Mutating a nanobody against a bacterial CRM domain-containing protein

The target is a bacterial CRM domain-containing protein: MSDMKQDVEELEGAPVLNSREKKFLKGLAHSLAVGVQIGKEDLTPSLIDATKLELDRHELVKVKIGKSSGLDKKEASEKLPLLTESSFVQLIGKTIVLYKENKEIVKDKRIRLPR

The starting nanobody, numbered sequentially along its chain, is: QVQLQESGGGLVQAGGSLRLSCAASGGTSSIYAMAWFRQAPGKAREFAAGIDVVLDRTDYEDSVKGRFTISRDNAKNTMYLQMNSLKPEDTAVYYCAAASSFSSRLRYKPSYFNYWGKGTQVTVSS

Predicted structure:
């Protein structure tokens, strides 16, 4: 190992979750409070940054499209994983569930996906 | 903070082609959409072509479909408009525009766009 440059090169892709992984995460997400709410300005850089921060802290985040937003829920569910470098879990009503593994979290607090 | 600069305008005969360029600089990582608008003398600025940067989807005004092609070079933060089979009614100032937010209800309207270039003149003679 000749180089330890990690920060930029550790940006994780948005892996497509299989159906078993999605089912597990949907179960965990059921009781979650909304972590991020999209308002009348729709998708902004500050909202994306806030969502990334929530994903870094919690790995699994609910993003709700507020009533004042004109954002199409299907488009939002396609864009948010790309913009936040996370995986799509679920779209239900106007709520989008996102997952991003954070290996910097202690193992006891990380979400452990089923094999 | 985002700055847009158009180039490639000029005088061309009907049936000819031009390629417009729009170079974006400053804060460009937060651009979610880019578009070309055009304004003929005495008329409102109107949408010609647009691209959703996140989904890489394009859209065109009906009068330019099949003749104009919008594209983007992500590495250079540059958007292009290839204009073929030009007609005298294409004569206008062409403006590059960029949006730092996304809203389906305001897609491709001038009010959706936060940043604008100064425009480049396209004149099509018959």
């Amino acid at each position: 190992m000749s180089d330890m440059k990690q920060d930029v090169e550790e940006l994780e892709g948005a892996p497509v979750l299989n159906s078993r992984e999605k089912k597990f995460l949907k179960g965990l997400a059921h009781s979650l409070a909304v972590g991020v709410q999209i308002g009348k300005e729709d998708l902004t850089p500050s909202l994306i940054d806030a969502t990334k921060l929530e994903l870094d802290r919690h790995e699994l985040v609910k993003v709700k499209i507020g009533k004042s937003s004109g954002l199409d829920k299907k488009e939002a569910s396609e864009k948010l994983p790309l913009l936040t470098e996370s995986s799509f879990v679920q779209l239900i009503g106007k709520t989008i569930v996102l997952y991003k593994e954070n290996k910097e979290i202690v193992k006891d607090k990380r979400i452990r996906l089923p094999r | 903070q985002v700055q847009l600069q158009e180039s490639g305008g000029g005088l061309v005969q009907a049936g000819g082609s031009l390629r417009l360029s729009c170079a974006a600089s400053g804060g460009t990582s937060s651009i979610y959409a880019m578009a070309w608008f055009r304004q003929a003398p005495g008329k409102a600025r109107e949408f010609a072509a647009g691209i959703d940067v996140v989904l890489d989807r394009t859209d065109y005004e009906d009068s330019v479909k099949g003749r104009f092609t919008i594209s983007r070079d992500n590495a250079k933060n540059t958007m292009y408009l290839q204009m073929n089979s030009l007609k005298p009614e294409d004569t206008a100032v062409y403006y590059c525009a960029a949006a730092s937010s996304f809203s389906s209800r305001l897609r491709y309207k001038p009010s959706y766009f936060n940043y604008w270039g100064k425009g480049t003149q396209v004149t099509v003679s018959s």

All structures and effects described here are predictions from a structural model, plausible but not verified by experiment.

Q: What does Y32→R, in the binder's CDR1, do?

A: It is predicted to weaken binding greatly. Y32 rests against target L43, T44 and L83 and hydrogen-bonds to the T44 backbone. With arginine, the model finds no reliable binding position, perhaps because a charge sits poorly between leucines.

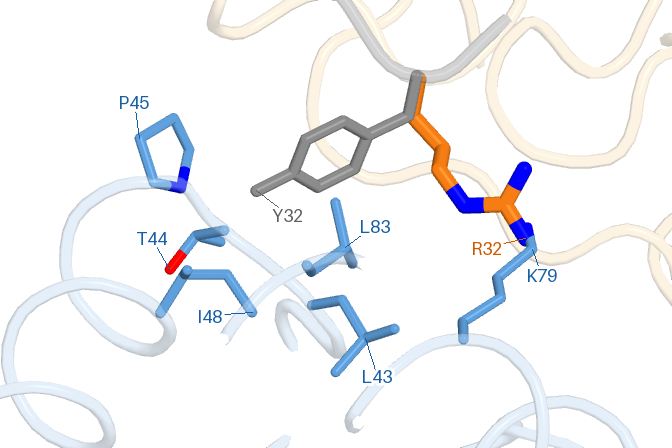
Y32→R near target L43, T44 and L83, with the old side chain gray, the new one orange and target residues blue. Only one of the repeated predictions is pictured each time, with dashes for its possible hydrogen bonds; some don't hold up in repeat predictions, and the text doesn't count them.

Q: How does V54→K in CDR2 fare?

A: It ranks far lower. V54 lies against target K79, L82 and L83, whereas the mutant cannot be placed with confidence. Lysine would bring a positive charge to a greasy patch that already has one.

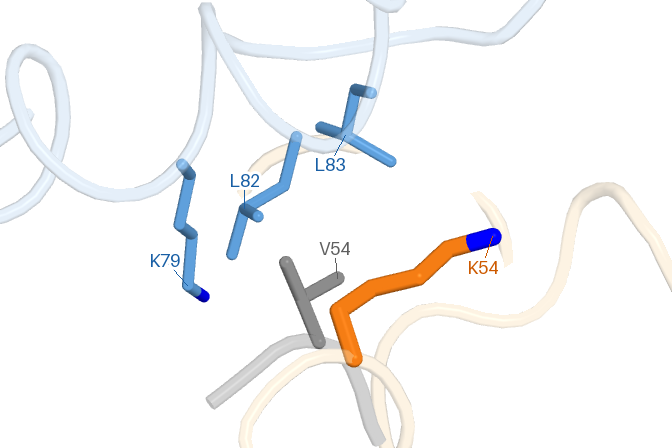
V54→K beside target K79, L82 and L83.

Q: What about D52→I, also in CDR2?

A: This is a large predicted loss. D52 forms a salt bridge with target K79, which isoleucine cannot supply, and that may be why no convincing complex emerges.

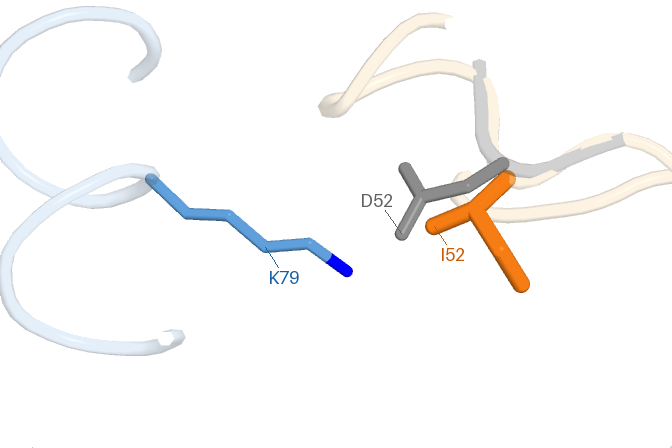
D52→I beside target K79.

Q: What comes of V54→I + S111→E, in CDR2 and CDR3?

A: The pair is predicted to strengthen binding, and this candidate becomes the parent sequence for further mutations. The larger I54 touches the same target K79, L82 and L83, while neither residue at binder position 111 makes a lasting contact. The binder shifts, so that its S101 meets target T44 and its Y32 no longer does. The contacts do not reveal which mutation helps.

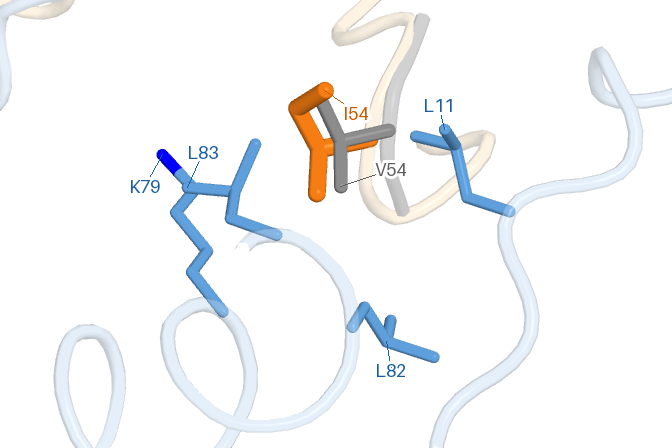
V54→I among target L11, K79, L82 and L83.

Q: How does S104→R + R107→L in CDR3 compare?

A: It ranks far below the parent sequence, with no dependable placement. Binder S104 hydrogen-bonds to target D42 and the G70 backbone, and binder R107 pairs with target E75. Crowding the serine's site, losing the salt bridge, or both could be responsible.

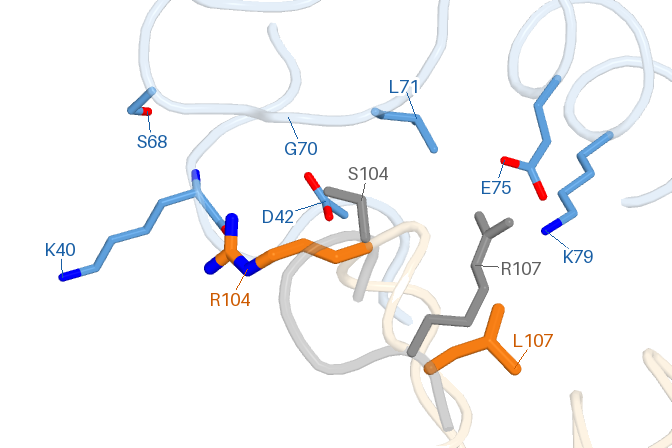
S104→R + R107→L near target D42, G70, E75 and K79.

Q: What happens with D52→G?

A: It is predicted to be highly damaging. Glycine removes a negative charge from near target E75, but also gives up the bridge to target K79. The binding position becomes uncertain, suggesting that the attraction outweighs the repulsion.

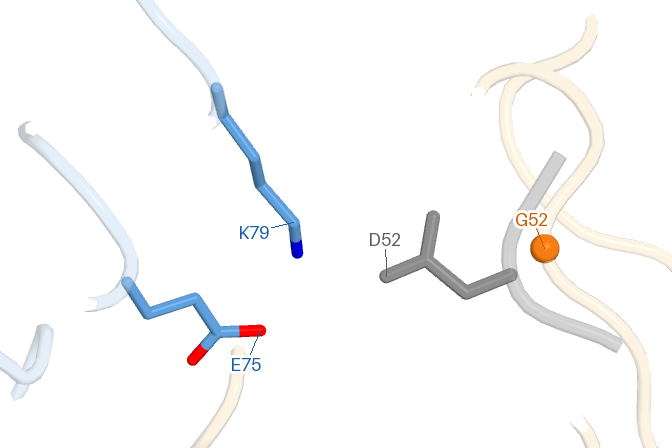
D52→G near target E75 and K79.

Q: What is the effect of F102→E in CDR3?

A: Predicted binding weakens sharply. F102 lies against target L43 and K79, and its backbone hydrogen-bonds to that of L43. The glutamate candidate has no trustworthy fit, possibly because it replaces a nonpolar ring with a charge near target E75.

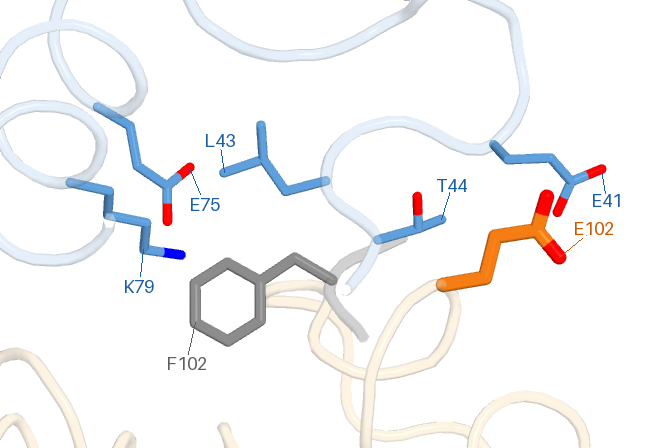
F102→E near target L43, E75 and K79.

Q: And F102→N?

A: This candidate ranks lower. Asparagine keeps the backbone bond to target L43 and hydrogen-bonds to target K79, but packing against L43 is lost, and the binder shifts, parting its S101 from target T44. The new polar bond apparently cannot replace the ring.

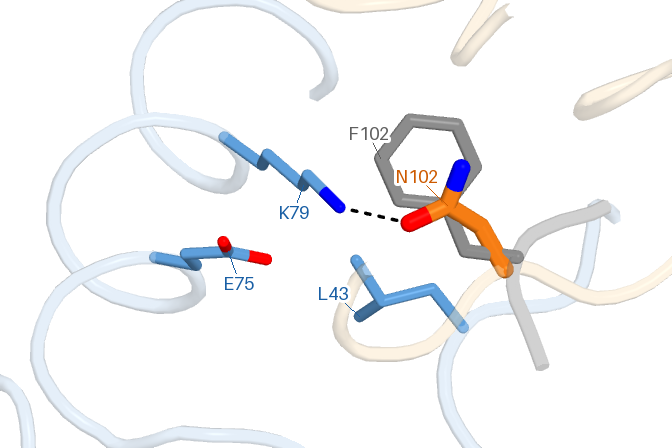
F102→N beside target L43, E75 and K79.

Q: What does D52→H + D56→Y in CDR2 do?

A: It is predicted to be strongly deleterious, leaving the complex unresolved. Binder D56 has no stable target contact, while histidine at 52 removes the charge facing target K79. That fits the earlier D52 results, although the tyrosine may contribute.

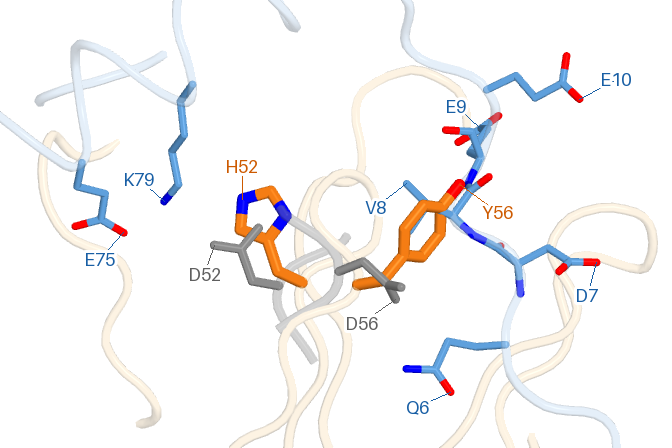
D52→H + D56→Y with target Q6 to E10, E75 and K79.

Q: How about I51→S + L55→N, in the same loop?

A: The result is a large predicted loss, with no reliable placement. L55 leans on target E78 and K79, whereas I51 has no persistent target contact and may support the loop. Both mutations remove nonpolar bulk, and their effects cannot be separated.

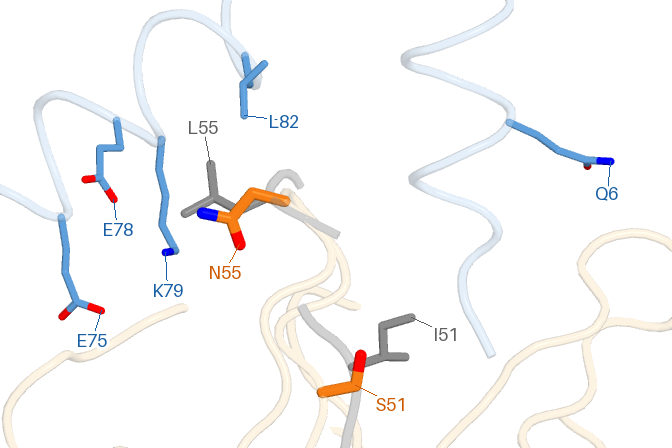
I51→S + L55→N near target E78, K79 and L82.

Q: What follows from S103→A in CDR3?

A: It is predicted to weaken binding severely. S103 only grazes target D42, yet without its hydroxyl the model cannot settle on a complex. So slight a contact does not explain so large an effect.

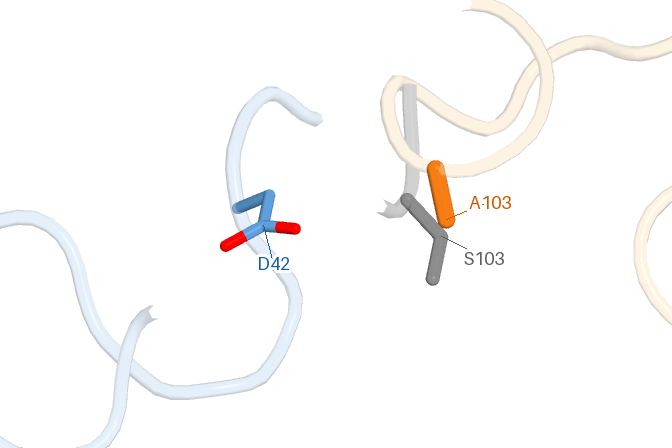
S103→A beside target D42.

Q: What does R107→L do alone?

A: It ranks far lower, and its binding position is uncertain. Leucine cannot form the salt bridge to target E75, which seems to matter more than relieving repulsion from target K79. This mutation could account for the earlier loss with S104→R, whose own effect remains unknown.

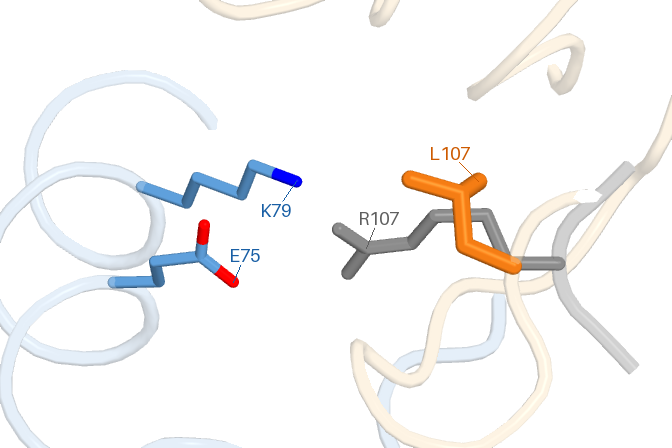
R107→L near target E75 and K79.

Q: How does Y32→W in CDR1 fare?

A: It is a predicted gain and joins the parent sequence. Where tyrosine touches target L43 and L83, tryptophan also reaches T44, P45 and I48. The binder shifts and its S101 leaves target T44, but the larger ring probably fills this mostly nonpolar site more completely.

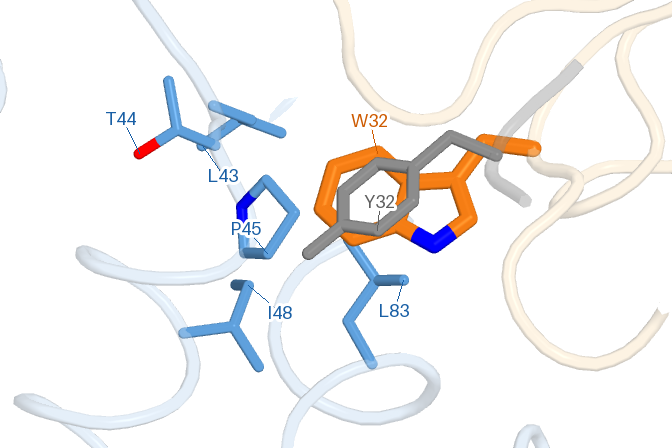
Y32→W among target L43, T44, P45, I48 and L83.

Q: What about W32→F?

A: It is predicted to be very damaging. Phenylalanine retains only the contact with target L83. An aromatic ring alone seems insufficient, and tryptophan's reach toward target P45 and I48 is a likely part of the difference.

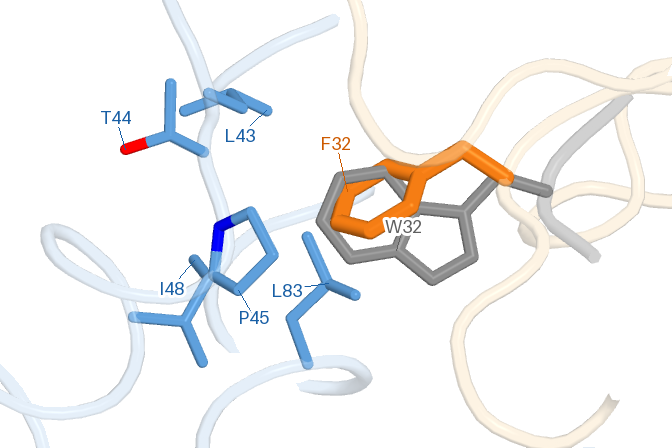
W32→F among target L43, T44, P45, I48 and L83.

Q: What comes of S29→H + D52→R, in CDR1 and CDR2?

A: The candidate ranks far lower and yields no credible complex. Binder S29 has no regular target partner. Arginine at 52 would turn attraction to target K79 into repulsion, making it the likelier cause, though it is not tested alone.

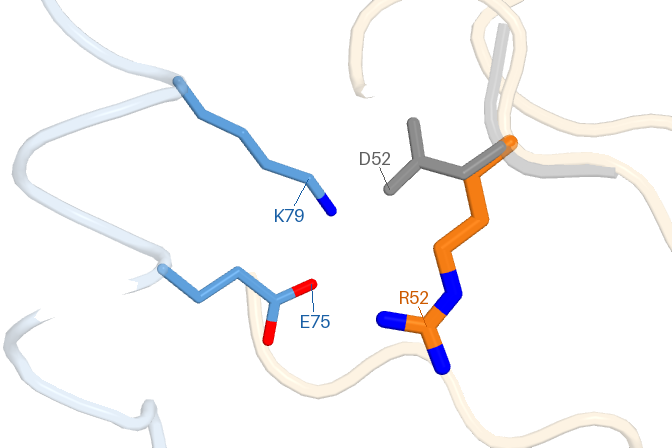
D52→R near target E75 and K79.

Q: What is the effect of I54→V + S100→T, in CDR2 and CDR3?

A: The pair is predicted to be neutral, and the parent sequence stays unchanged. Valine keeps the contacts with target K79, L82 and L83 and adds L11, while either residue at binder position 100 just brushes target P45. The patch appears to accept both valine and isoleucine.

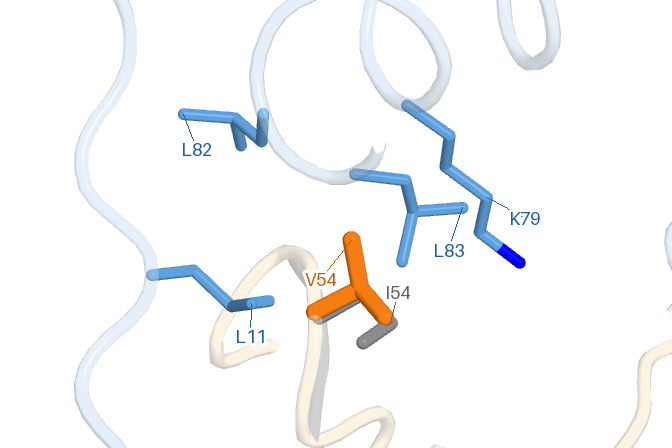
I54→V among target L11, K79, L82 and L83.

Q: How does R57→G + S104→P, in CDR2 and CDR3, compare?

A: It brings a large predicted loss. Glycine gives up the R57 salt bridge to target E78. Proline, lacking both a hydroxyl and a backbone NH, touches target D42, G70 and L71 without serine's hydrogen bonds. Binder R107 also loses target E75. New contacts from binder F102 to target K79 and binder S103 to target D42 apparently do not compensate, and neither mutation can be singled out.

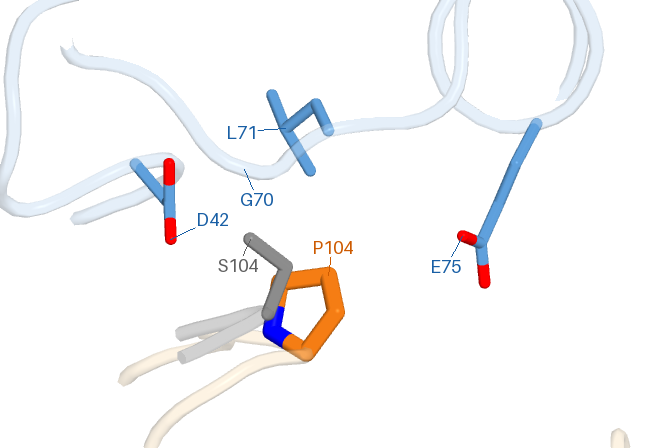
S104→P near target D42, G70, L71 and E75.

Q: What happens with I54→T + F102→N?

A: Binding is predicted to be much weaker, with no well-defined complex. In the parent sequence, I54 meets target K79, L82 and L83, and the F102 ring lies against target L71 and E75. Making both polar probably erodes packing at both sites, though threonine's share is unknown.

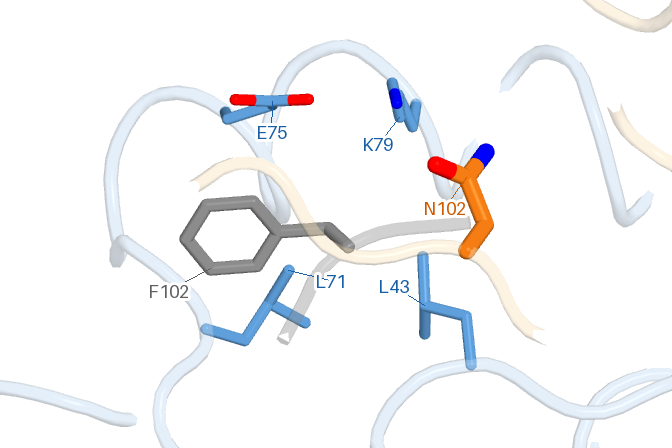
F102→N near target L43, L71, E75 and K79.

The best candidate overall carries Y32→W + V54→I + S111→E. It ranks far above the start, and its interface is predicted with moderate confidence.

Its sequence is: QVQLQESGGGLVQAGGSLRLSCAASGGTSSIWAMAWFRQAPGKAREFAAGIDVILDRTDYEDSVKGRFTISRDNAKNTMYLQMNSLKPEDTAVYYCAAASSFSSRLRYKPEYFNYWGKGTQVTVSS

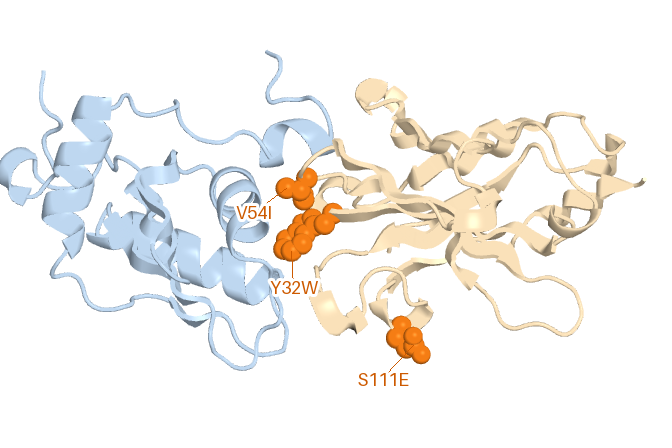
The final complex, with the target pale blue, the binder pale orange and side chains that differ from the start as orange spheres.

Against this target, the predictions favor nonpolar packing supported by matched charges. On the binder, that means tryptophan at 32 for the target's L43, P45, I48 and L83, isoleucine or valine at 54 for its L82 and L83, and phenylalanine at 102. They also favor binder D52 facing target K79, binder R107 facing target E75 and, for unclear reasons, serine at 103. Binder L55, R57 and the hydrogen-bonding S104 look worth keeping, though the evidence comes only from paired mutations.

The predictions argue against positive charges at binder positions 32 and 54, phenylalanine at 32, polar replacements at 102, and any mutation that removes the salt bridge at 52 or 107.